The target was the GTP cyclohydrolase 1 type 2 homolog from Helicobacter.

Target sequence: MAKVAEIYALLQEISPFELQESWDNSGLQLGSLEDEFDSIVLALEIDEAVIEGLGERSLIIVHHPLIFKALKRLDFCDYPSILIQRLIEKKSCVIAMHTNFDITHLNLYVAREMLGFRNAQMQGSIAFASIEPTSLEALAASVQRALDLPVLKVCRAGEQISCIGIVCGSGFGLFPQVRGYKNFCFLTGDIKYHDGMQARAMGVSLIDIMHYESECGFVQILQRILQKKGYQAIISTTKNPFEFL

Starting minibinder sequence: HEEDEDDEGGGGDTPEQRALRRELRALIQSLRFLWYQYYDQGMERDEFKEKVRAVAADAKARVDASDANPKVKKKYAHLLKIANALLKVANK

Modelled complex:
Amino acid sequence: MAKVAEIYALLQEISPFELQESWDNSGLQLGSLEDEFDSIVLALEIDEAVIEGLGERSLIIVHHPLIFKALKRLDFCDYPSILIQRLIEKKSCVIAMHTNFDITHLNLYVAREMLGFRNAQMQGSIAFASIEPTSLEALAASVQRALDLPVLKVCRAGEQISCIGIVCGSGFGLFPQVRGYKNFCFLTGDIKYHDGMQARAMGVSLIDIMHYESECGFVQILQRILQKKGYQAIISTTKNPFEFL
Amino acid sequence: HEEDEDDEGGGGDTPEQRALRRELRALIQSLRFLWYQYYDQGMERDEFKEKVRAVAADAKARVDASDANPKVKKKYAHLLKIANALLKVANK
Repeated sequence: MAKVAEIYALLQEISPFELQESWDNSGLQLGSLEDEFDSIVLALEIDEAVIEGLGERSLIIVHHPLIFKALKRLDFCDYPSILIQRLIEKKSCVIAMHTNFDITHLNLYVAREMLGFRNAQMQGSIAFASIEPTSLEALAASVQRALDLPVLKVCRAGEQISCIGIVCGSGFGLFPQVRGYKNFCFLTGDIKYHDGMQARAMGVSLIDIMHYESECGFVQILQRILQKKGYQAIISTTKNPFEFL
Repeated sequence: HEEDEDDEGGGGDTPEQRALRRELRALIQSLRFLWYQYYDQGMERDEFKEKVRAVAADAKARVDASDANPKVKKKYAHLLKIANALLKVANK
């Protein structure tokens, strides 16, 4: 039976946790590196549905940290403590692979594998691709089909796009790195009204690729990597908290 | 652009201190890019390690030449944590 430390070391080799953003909390979230586990479970995030399907002594690898901000208390009537209680009862261990994994794998996977920009390259935390000049409409329709987006939400700031930058999840905080580009579209999720006002004023178009939809590849990337290393992992499906009616 | 939320007191934050933090942030991005070059683009292990050490040395030189405040020192510590982790992984 493998120890959590063995999987932790493998994850550190493929995506060093130290590459995470300074505000992030990737790494061991719950449990101990000395723990043994019966199964590996991959999920985008821990929610009730994931816990309901969870066996005893699971090692759960997630994209989103269960404990993101420092907890001053464990009140089991509040989020996330209510989930933490149930995980402890199941003798679970949790590792988060968050922004370090965006930087090393997920942003590039979205660009190359999901959107088809095979020549995409990382620059810092952003996946960049030069593309054949196109309209915002054509690009957005292509992105919608590739990611199965429920709606198109875009910000138009120019006629033609010949270069894109991609950050899965909530990535508008990286806008300062792209604000000077011409004929450019920034693809990220959770785009707010004032994000659009800023981008339009700076001549940068936006496509909202949605937080959940843009990060769905996380479990498949990790399952593939773990399988190559001889580890079988169970994919558990986190429910999208949002519906579009 | 969001501010760094790890600011916990310390000395005055002069334009020079802010500029130095921006420089250190850029060096951190260089370390992330070196990892991409190593892991995805096939950079040789010894070349990778040499370049990681060079970034750390550059950061040290800049900090040593300044009256680094607590915020600058924290950013430098973060850079060293990254550099040391990358060197450790590359030795395996």

All structures and binding outcomes described here were computed predictions, not measurements.

The first candidate, A85->Q in the binder's third helix, scored below the starting design. Alanine had rested against target E18, and the longer glutamine did the same without adding a hydrogen bond. Elsewhere, binder Q29 gained a contact with target G124, while binder V89 lost one with target E13. These small shifts did not clearly explain the decline. The starting sequence remained the working design.

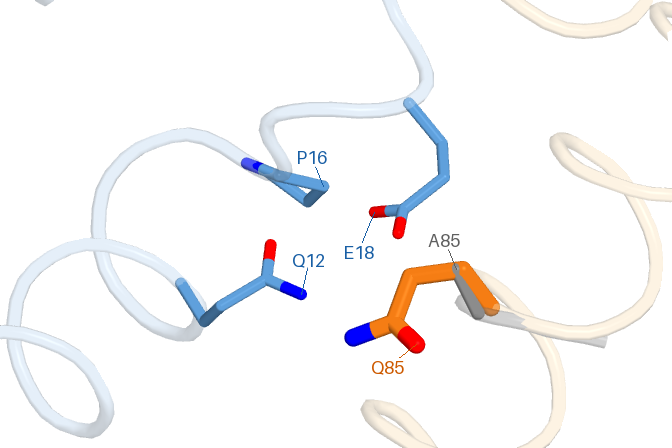
Binder change A85->Q near target Q12, P16 and E18, with the old side chain in gray, the new one in orange and target residues in blue. In every panel, a dashed line is a polar contact in that particular model; the text goes by what most predictions agree on, which may be fewer bonds.

Y36->L, in the binder's first helix, was disfavored by the calculation. The tyrosine had hydrogen-bonded to target R112 and lain against Q121 and M122. Leucine kept target M122 and reached T104, but had no hydroxyl to offer the arginine, and binder Y39 also lost its hydrogen bond to target H105. Nonpolar contact alone apparently could not replace the tyrosine's reach and polar tip.

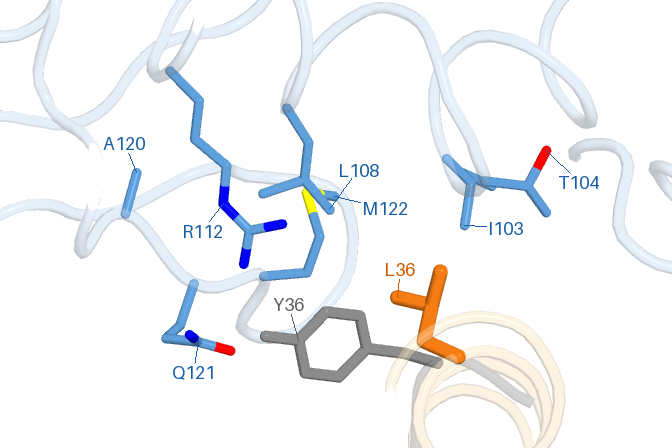
Binder change Y36->L among target T104, R112, Q121 and M122.

The candidate K81->L + I82->Y scored far below the working design. Both original residues, in the third helix, had leaned on target E18; with the changes, the binder could not be placed reliably on the target. Removing a positive charge beside a glutamate or introducing a bulky ring might have been responsible, but the two effects could not be separated.

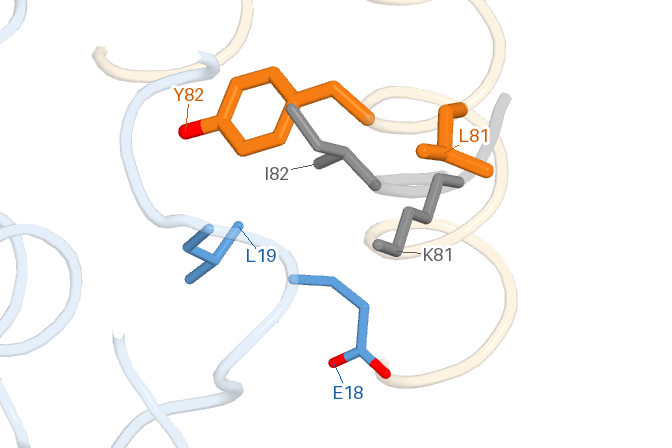
Binder changes K81->L + I82->Y beside target E18 and L19.

K81->R + V89->I was favored by the calculation and became the working design. Arginine preserved the charge at binder position 81 but only grazed target E18. Farther along the third helix, isoleucine kept the valine's contacts with target Q12 and E13 and extended to P16, while binder K92 gained a salt bridge to target E13. Fuller coverage of the nonpolar proline ring was a plausible benefit, although neither change was tested alone.

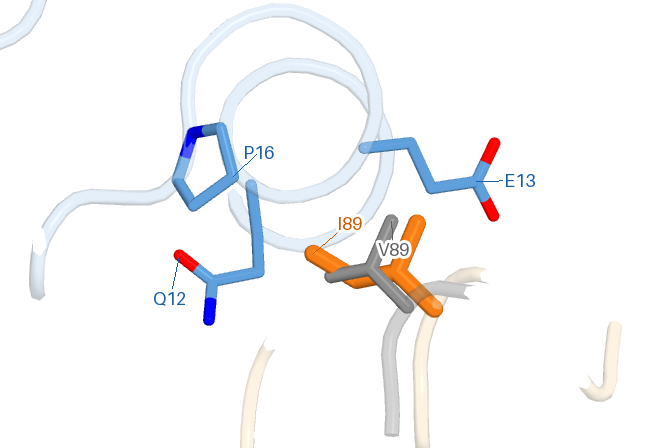
Binder change V89->I with target Q12, E13 and P16.

With Q29->E in the first helix, the next candidate scored above the working design and replaced it. Glutamine had only brushed target G124 and S125, whereas glutamate hydrogen-bonded to both the backbone and the side chain of S125 and lay against target Q177. The new carboxylate sat near the like charge of target E21, but a new salt bridge from binder R25 to E21 may have eased the repulsion. Binder R32 and F33 also gained contacts with target G124 and Q123, respectively. A strong hydrogen-bond acceptor seemed to suit this target loop.

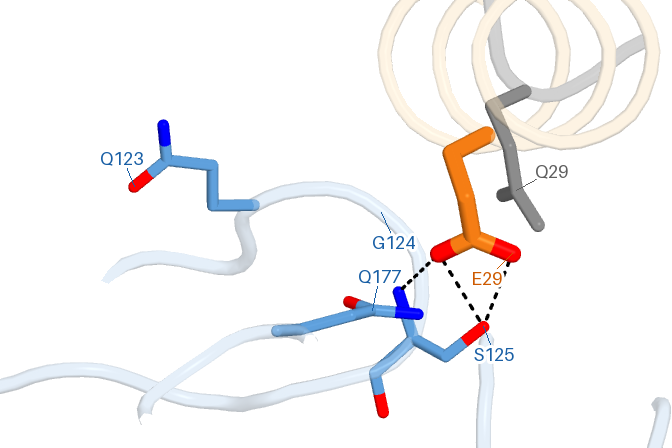
Binder change Q29->E near target G124, S125 and Q177.

K88->R scored about level with the working design and was not kept. The lysine, in the third helix, had made no persistent contact with the target, and arginine formed a salt bridge to target E18. That bridge brought no evident benefit, perhaps because pairing surface charges often does little more than repay the cost of displacing water.

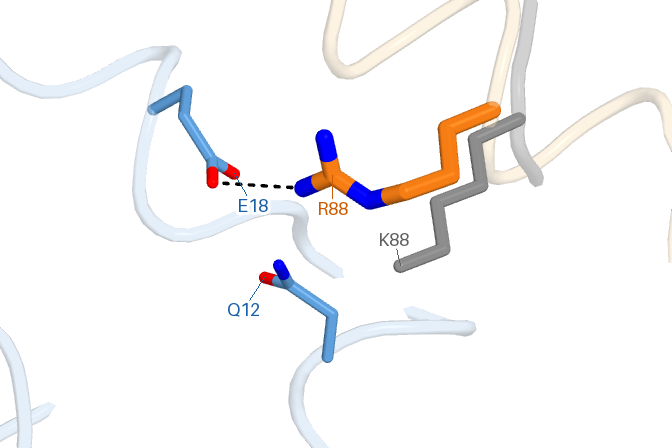
Binder change K88->R near target Q12 and E18.

D4->E + F33->I was strongly disfavored by the calculation. Binder position 4, in a loop, had no lasting target contact with either residue. In the first helix, F33 had lain across target M122 and Q123, whereas isoleucine only skimmed Q123 and G124. The bridge from binder R25 to target E21 disappeared, as did contacts of binder E29 with target Q177 and binder R32 with target G124. This loosening pointed to position 33 as the likelier cause, without isolating it.

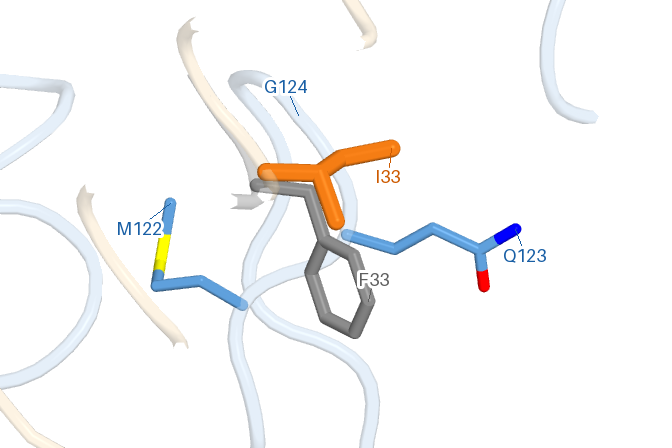
Binder change F33->I beside target M122, Q123 and G124.

F33->H + Y39->F was neither favored nor disfavored, and the working design stayed as it was. Histidine exchanged the phenylalanine's packing against target M122 and Q123 for a hydrogen bond to the M122 backbone. At binder position 39, also in the first helix, either ring rested on target I14. A backbone hydrogen bond thus appeared able to stand in for packing at position 33, unless the two changes had offset each other.

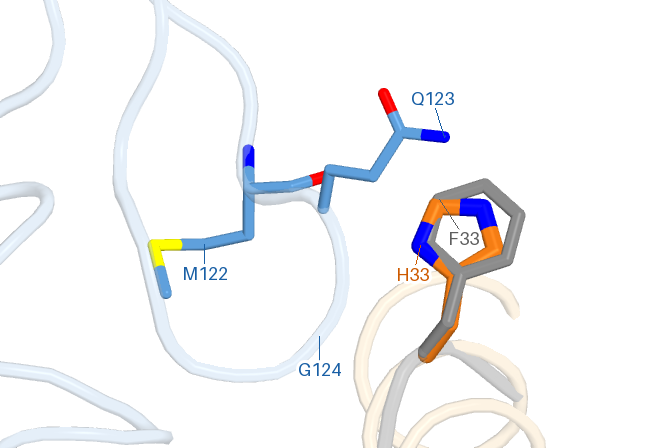
Binder change F33->H beside target M122, Q123 and G124.

Combining F33->L + W35->T gave a candidate that scored far below the working design. The tryptophan, in the first helix, had spanned target P16, L19 and T104; the much smaller threonine reached only L19. Leucine made scant contact with target M122. Binder E29 also lost its hydrogen bonds to target S125, and binder R25 its bridge to target E21. Uncovering the largely nonpolar patch beneath the tryptophan probably contributed, though its share was unknown.

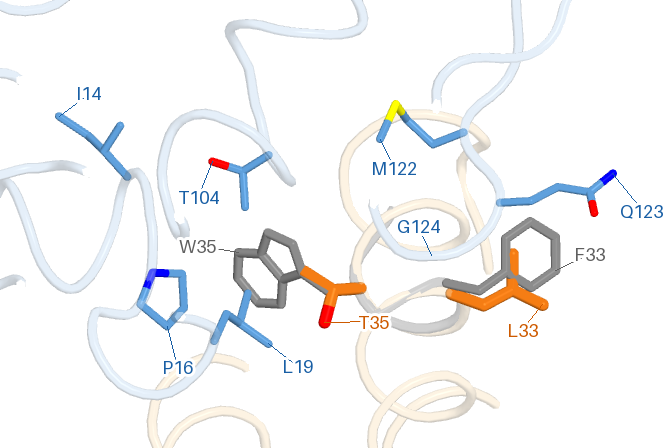
Binder changes F33->L + W35->T with target P16, L19, T104 and M122.

W35->H + D40->P was disfavored by the calculation. Histidine still met target P16, L19 and T104, while proline gave up the aspartate's marginal contact with target L108 and R112. Nearby, binder Y39 came away from target I14, and binder L86 from target P16 and L19. The smaller ring may have supported this cluster less well, or proline, which lacks a backbone amide hydrogen, may have distorted the first helix.

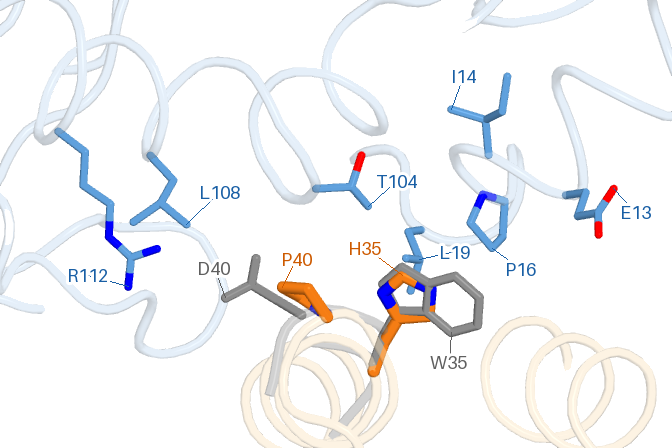
Binder changes W35->H + D40->P with target P16, L19, T104, L108 and R112.

The loop change D6->P scored about the same as the working design and was set aside. Neither aspartate nor proline engaged the target steadily, consistent with a binder position that had little bearing on the interface.

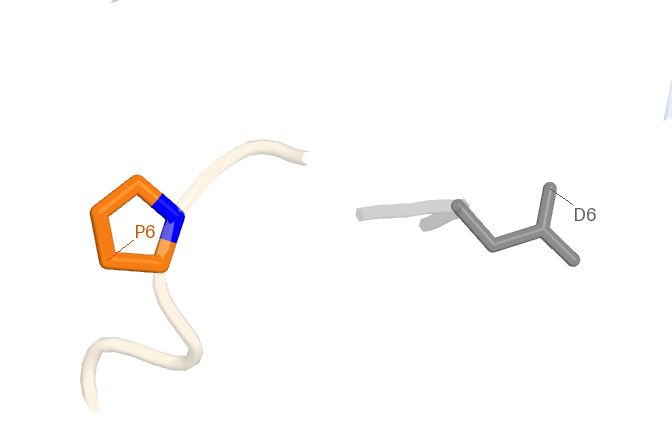
Binder change D6->P, with the old binder laid onto the new pose and no target residue close enough to be drawn.

F33->S + Y36->L scored below the working design. Serine lost the phenylalanine's contacts with target M122 and Q123 and found no stable replacement. Leucine again met target T104 and M122 without the hydrogen bond to R112. The links from binder R25 to target E21 and from binder E29 to target S125 were also lost. Because Y36->L had already been disfavored alone, the serine's own effect remained uncertain.

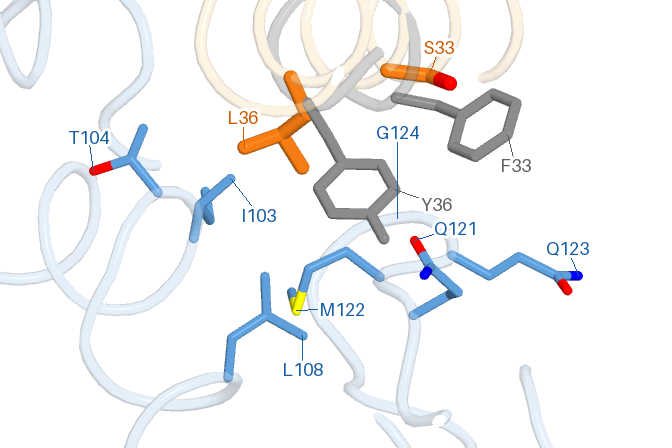
Binder changes F33->S + Y36->L among target T104, Q121, M122 and Q123.

The single change R32->W was heavily disfavored by the calculation. From the first helix, arginine had hydrogen-bonded to the backbone of target L19 and Q20, formed a salt bridge with E21, and lain against L19, I103 and G124. With tryptophan, no dependable arrangement of the complex emerged. The site seemed to call for a slender, flexible chain ending in positively charged hydrogen-bond donors, which a rigid, neutral indole could not imitate.

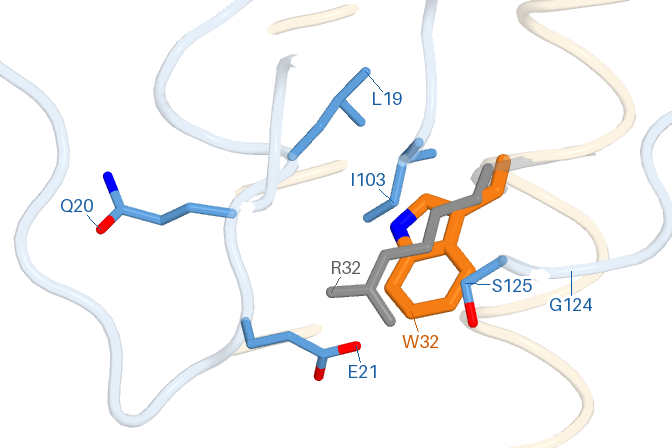
Binder change R32->W among target L19, Q20, E21 and I103.

The candidate carrying E29->G + L86->F scored below the working design. Glycine removed the hydrogen bonds to target S125 and the contact with Q177, and its flexibility may have destabilized the first helix. Binder R25, R32 and F33 lost contacts as well. In the third helix, phenylalanine covered target P16 and L19 as leucine had. The contacts therefore implicated the glycine more, although a cost from the larger ring could not be excluded.

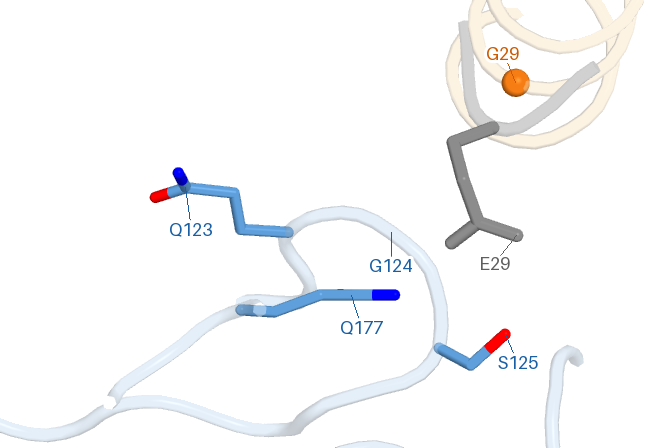
Binder change E29->G near target G124, S125 and Q177.

E3->M scored essentially level with the working design and was not carried forward. The glutamate, in the binder's N-terminal loop, had made glancing contact with target W23, and methionine held no regular contact. Binder F33 also slipped away from target Q123 at no apparent cost.

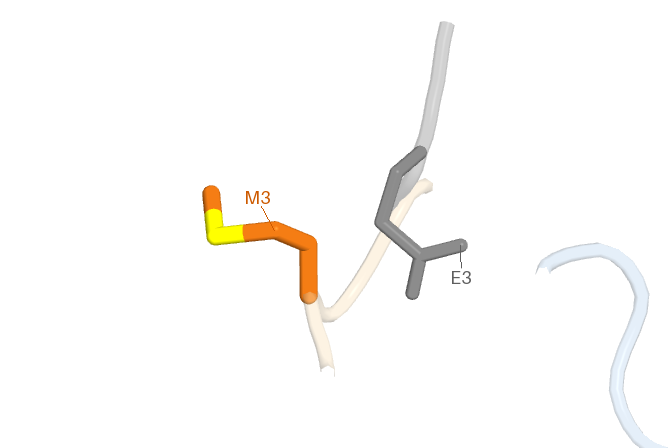
Binder change E3->M, with the old binder laid onto the new pose and no target residue near enough to be shown.

R25->Y + F33->T, both in the first helix, scored above the working design and took its place. Tyrosine replaced the salt bridge to target E21 with a hydrogen bond and settled against both E21 and target L174. Threonine gave up the packing on target M122 and Q123 but hydrogen-bonded to the backbone of G124, and binder E29 gained packing against target S125. The pair plausibly added nonpolar contact while satisfying polar groups on the target, but neither change could be credited alone.

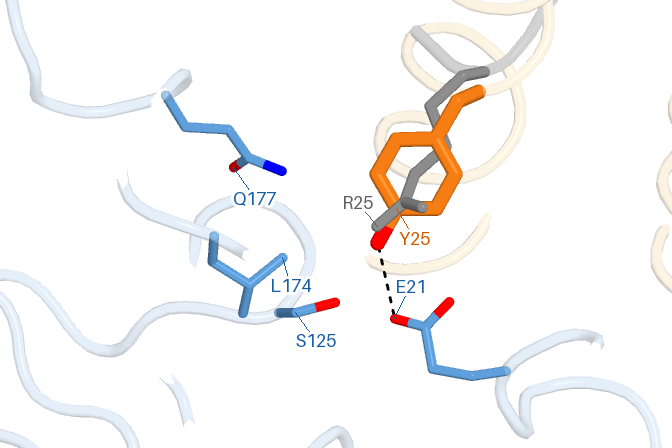
Binder change R25->Y with target E21, S125, L174 and Q177.

Y25->S + E29->H was disfavored relative to this new working design. Serine was evidently too short to keep the tyrosine's contacts with target E21 and L174. Histidine retained contact with target G124 and a hydrogen bond to Q177, but lost those to S125. Removing the negative charge near target E21 apparently did not make up for these losses.

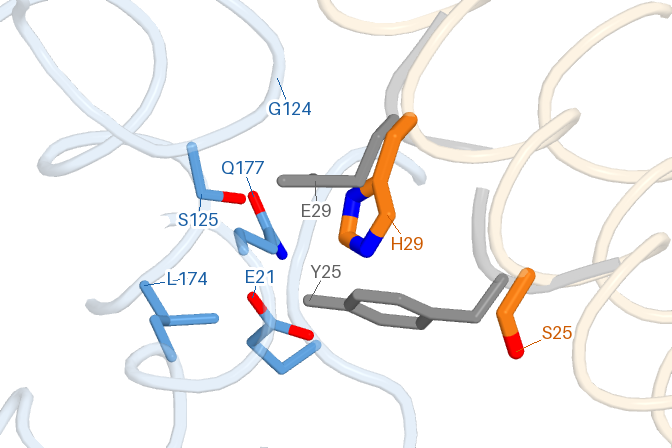
Binder changes Y25->S + E29->H with target E21, S125, L174 and Q177.

The best design overall carried R25->Y + Q29->E + F33->T + K81->R + V89->I. It scored far above the starting design, and its interface was predicted with confidence.

Final minibinder sequence: HEEDEDDEGGGGDTPEQRALRRELYALIESLRTLWYQYYDQGMERDEFKEKVRAVAADAKARVDASDANPKVKKKYAHLLRIANALLKIANK

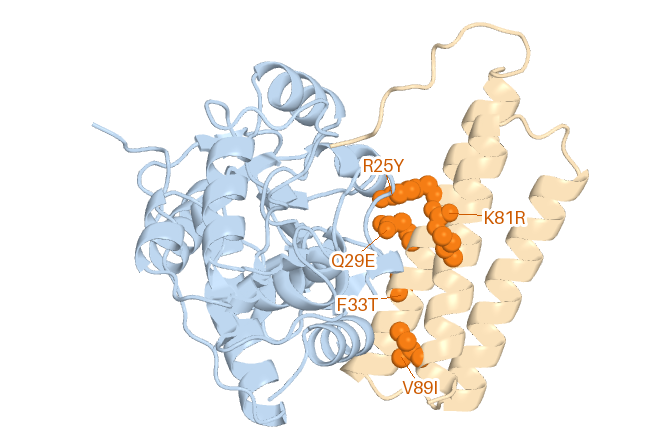
The whole final complex, with the target in pale blue, the binder in pale orange and side chains that differ from the start as orange spheres.

Taken together, the predictions favored a binder whose first helix met the target loops around E21 and S125 with well-placed polar groups. Binder R32 supplied a positive charge for target E21 and donors for the backbone of target L19 and Q20. Binder E29 supplied an acceptor for target S125 and Q177, and was the only retained change tested alone. Binder Y25 and T33 were favored as a pair, with a hydroxyl-bearing ring against target E21 and L174 and a small polar side chain at the backbone of target G124.

Beside this network, the favored designs covered target P16 and L19 with the large aromatic binder residue W35, supported by nonpolar L86 and I89 from the third helix. They also kept a ring at binder position 39 against target I14, and a tyrosine at position 36 that could both rest on target M122 and hydrogen-bond to R112.

The predictions argued against tryptophan at binder position 32, leucine at 36 and glutamine at 85. Less certainly, because the changes came in pairs, they argued against shrinking binder Y25 or W35, replacing E29, or introducing isoleucine or leucine at 33, proline at 40, or leucine and tyrosine together at 81 and 82. Single changes in the binder's N-terminal loop and an added salt bridge to target E18 brought no predicted gain in binding.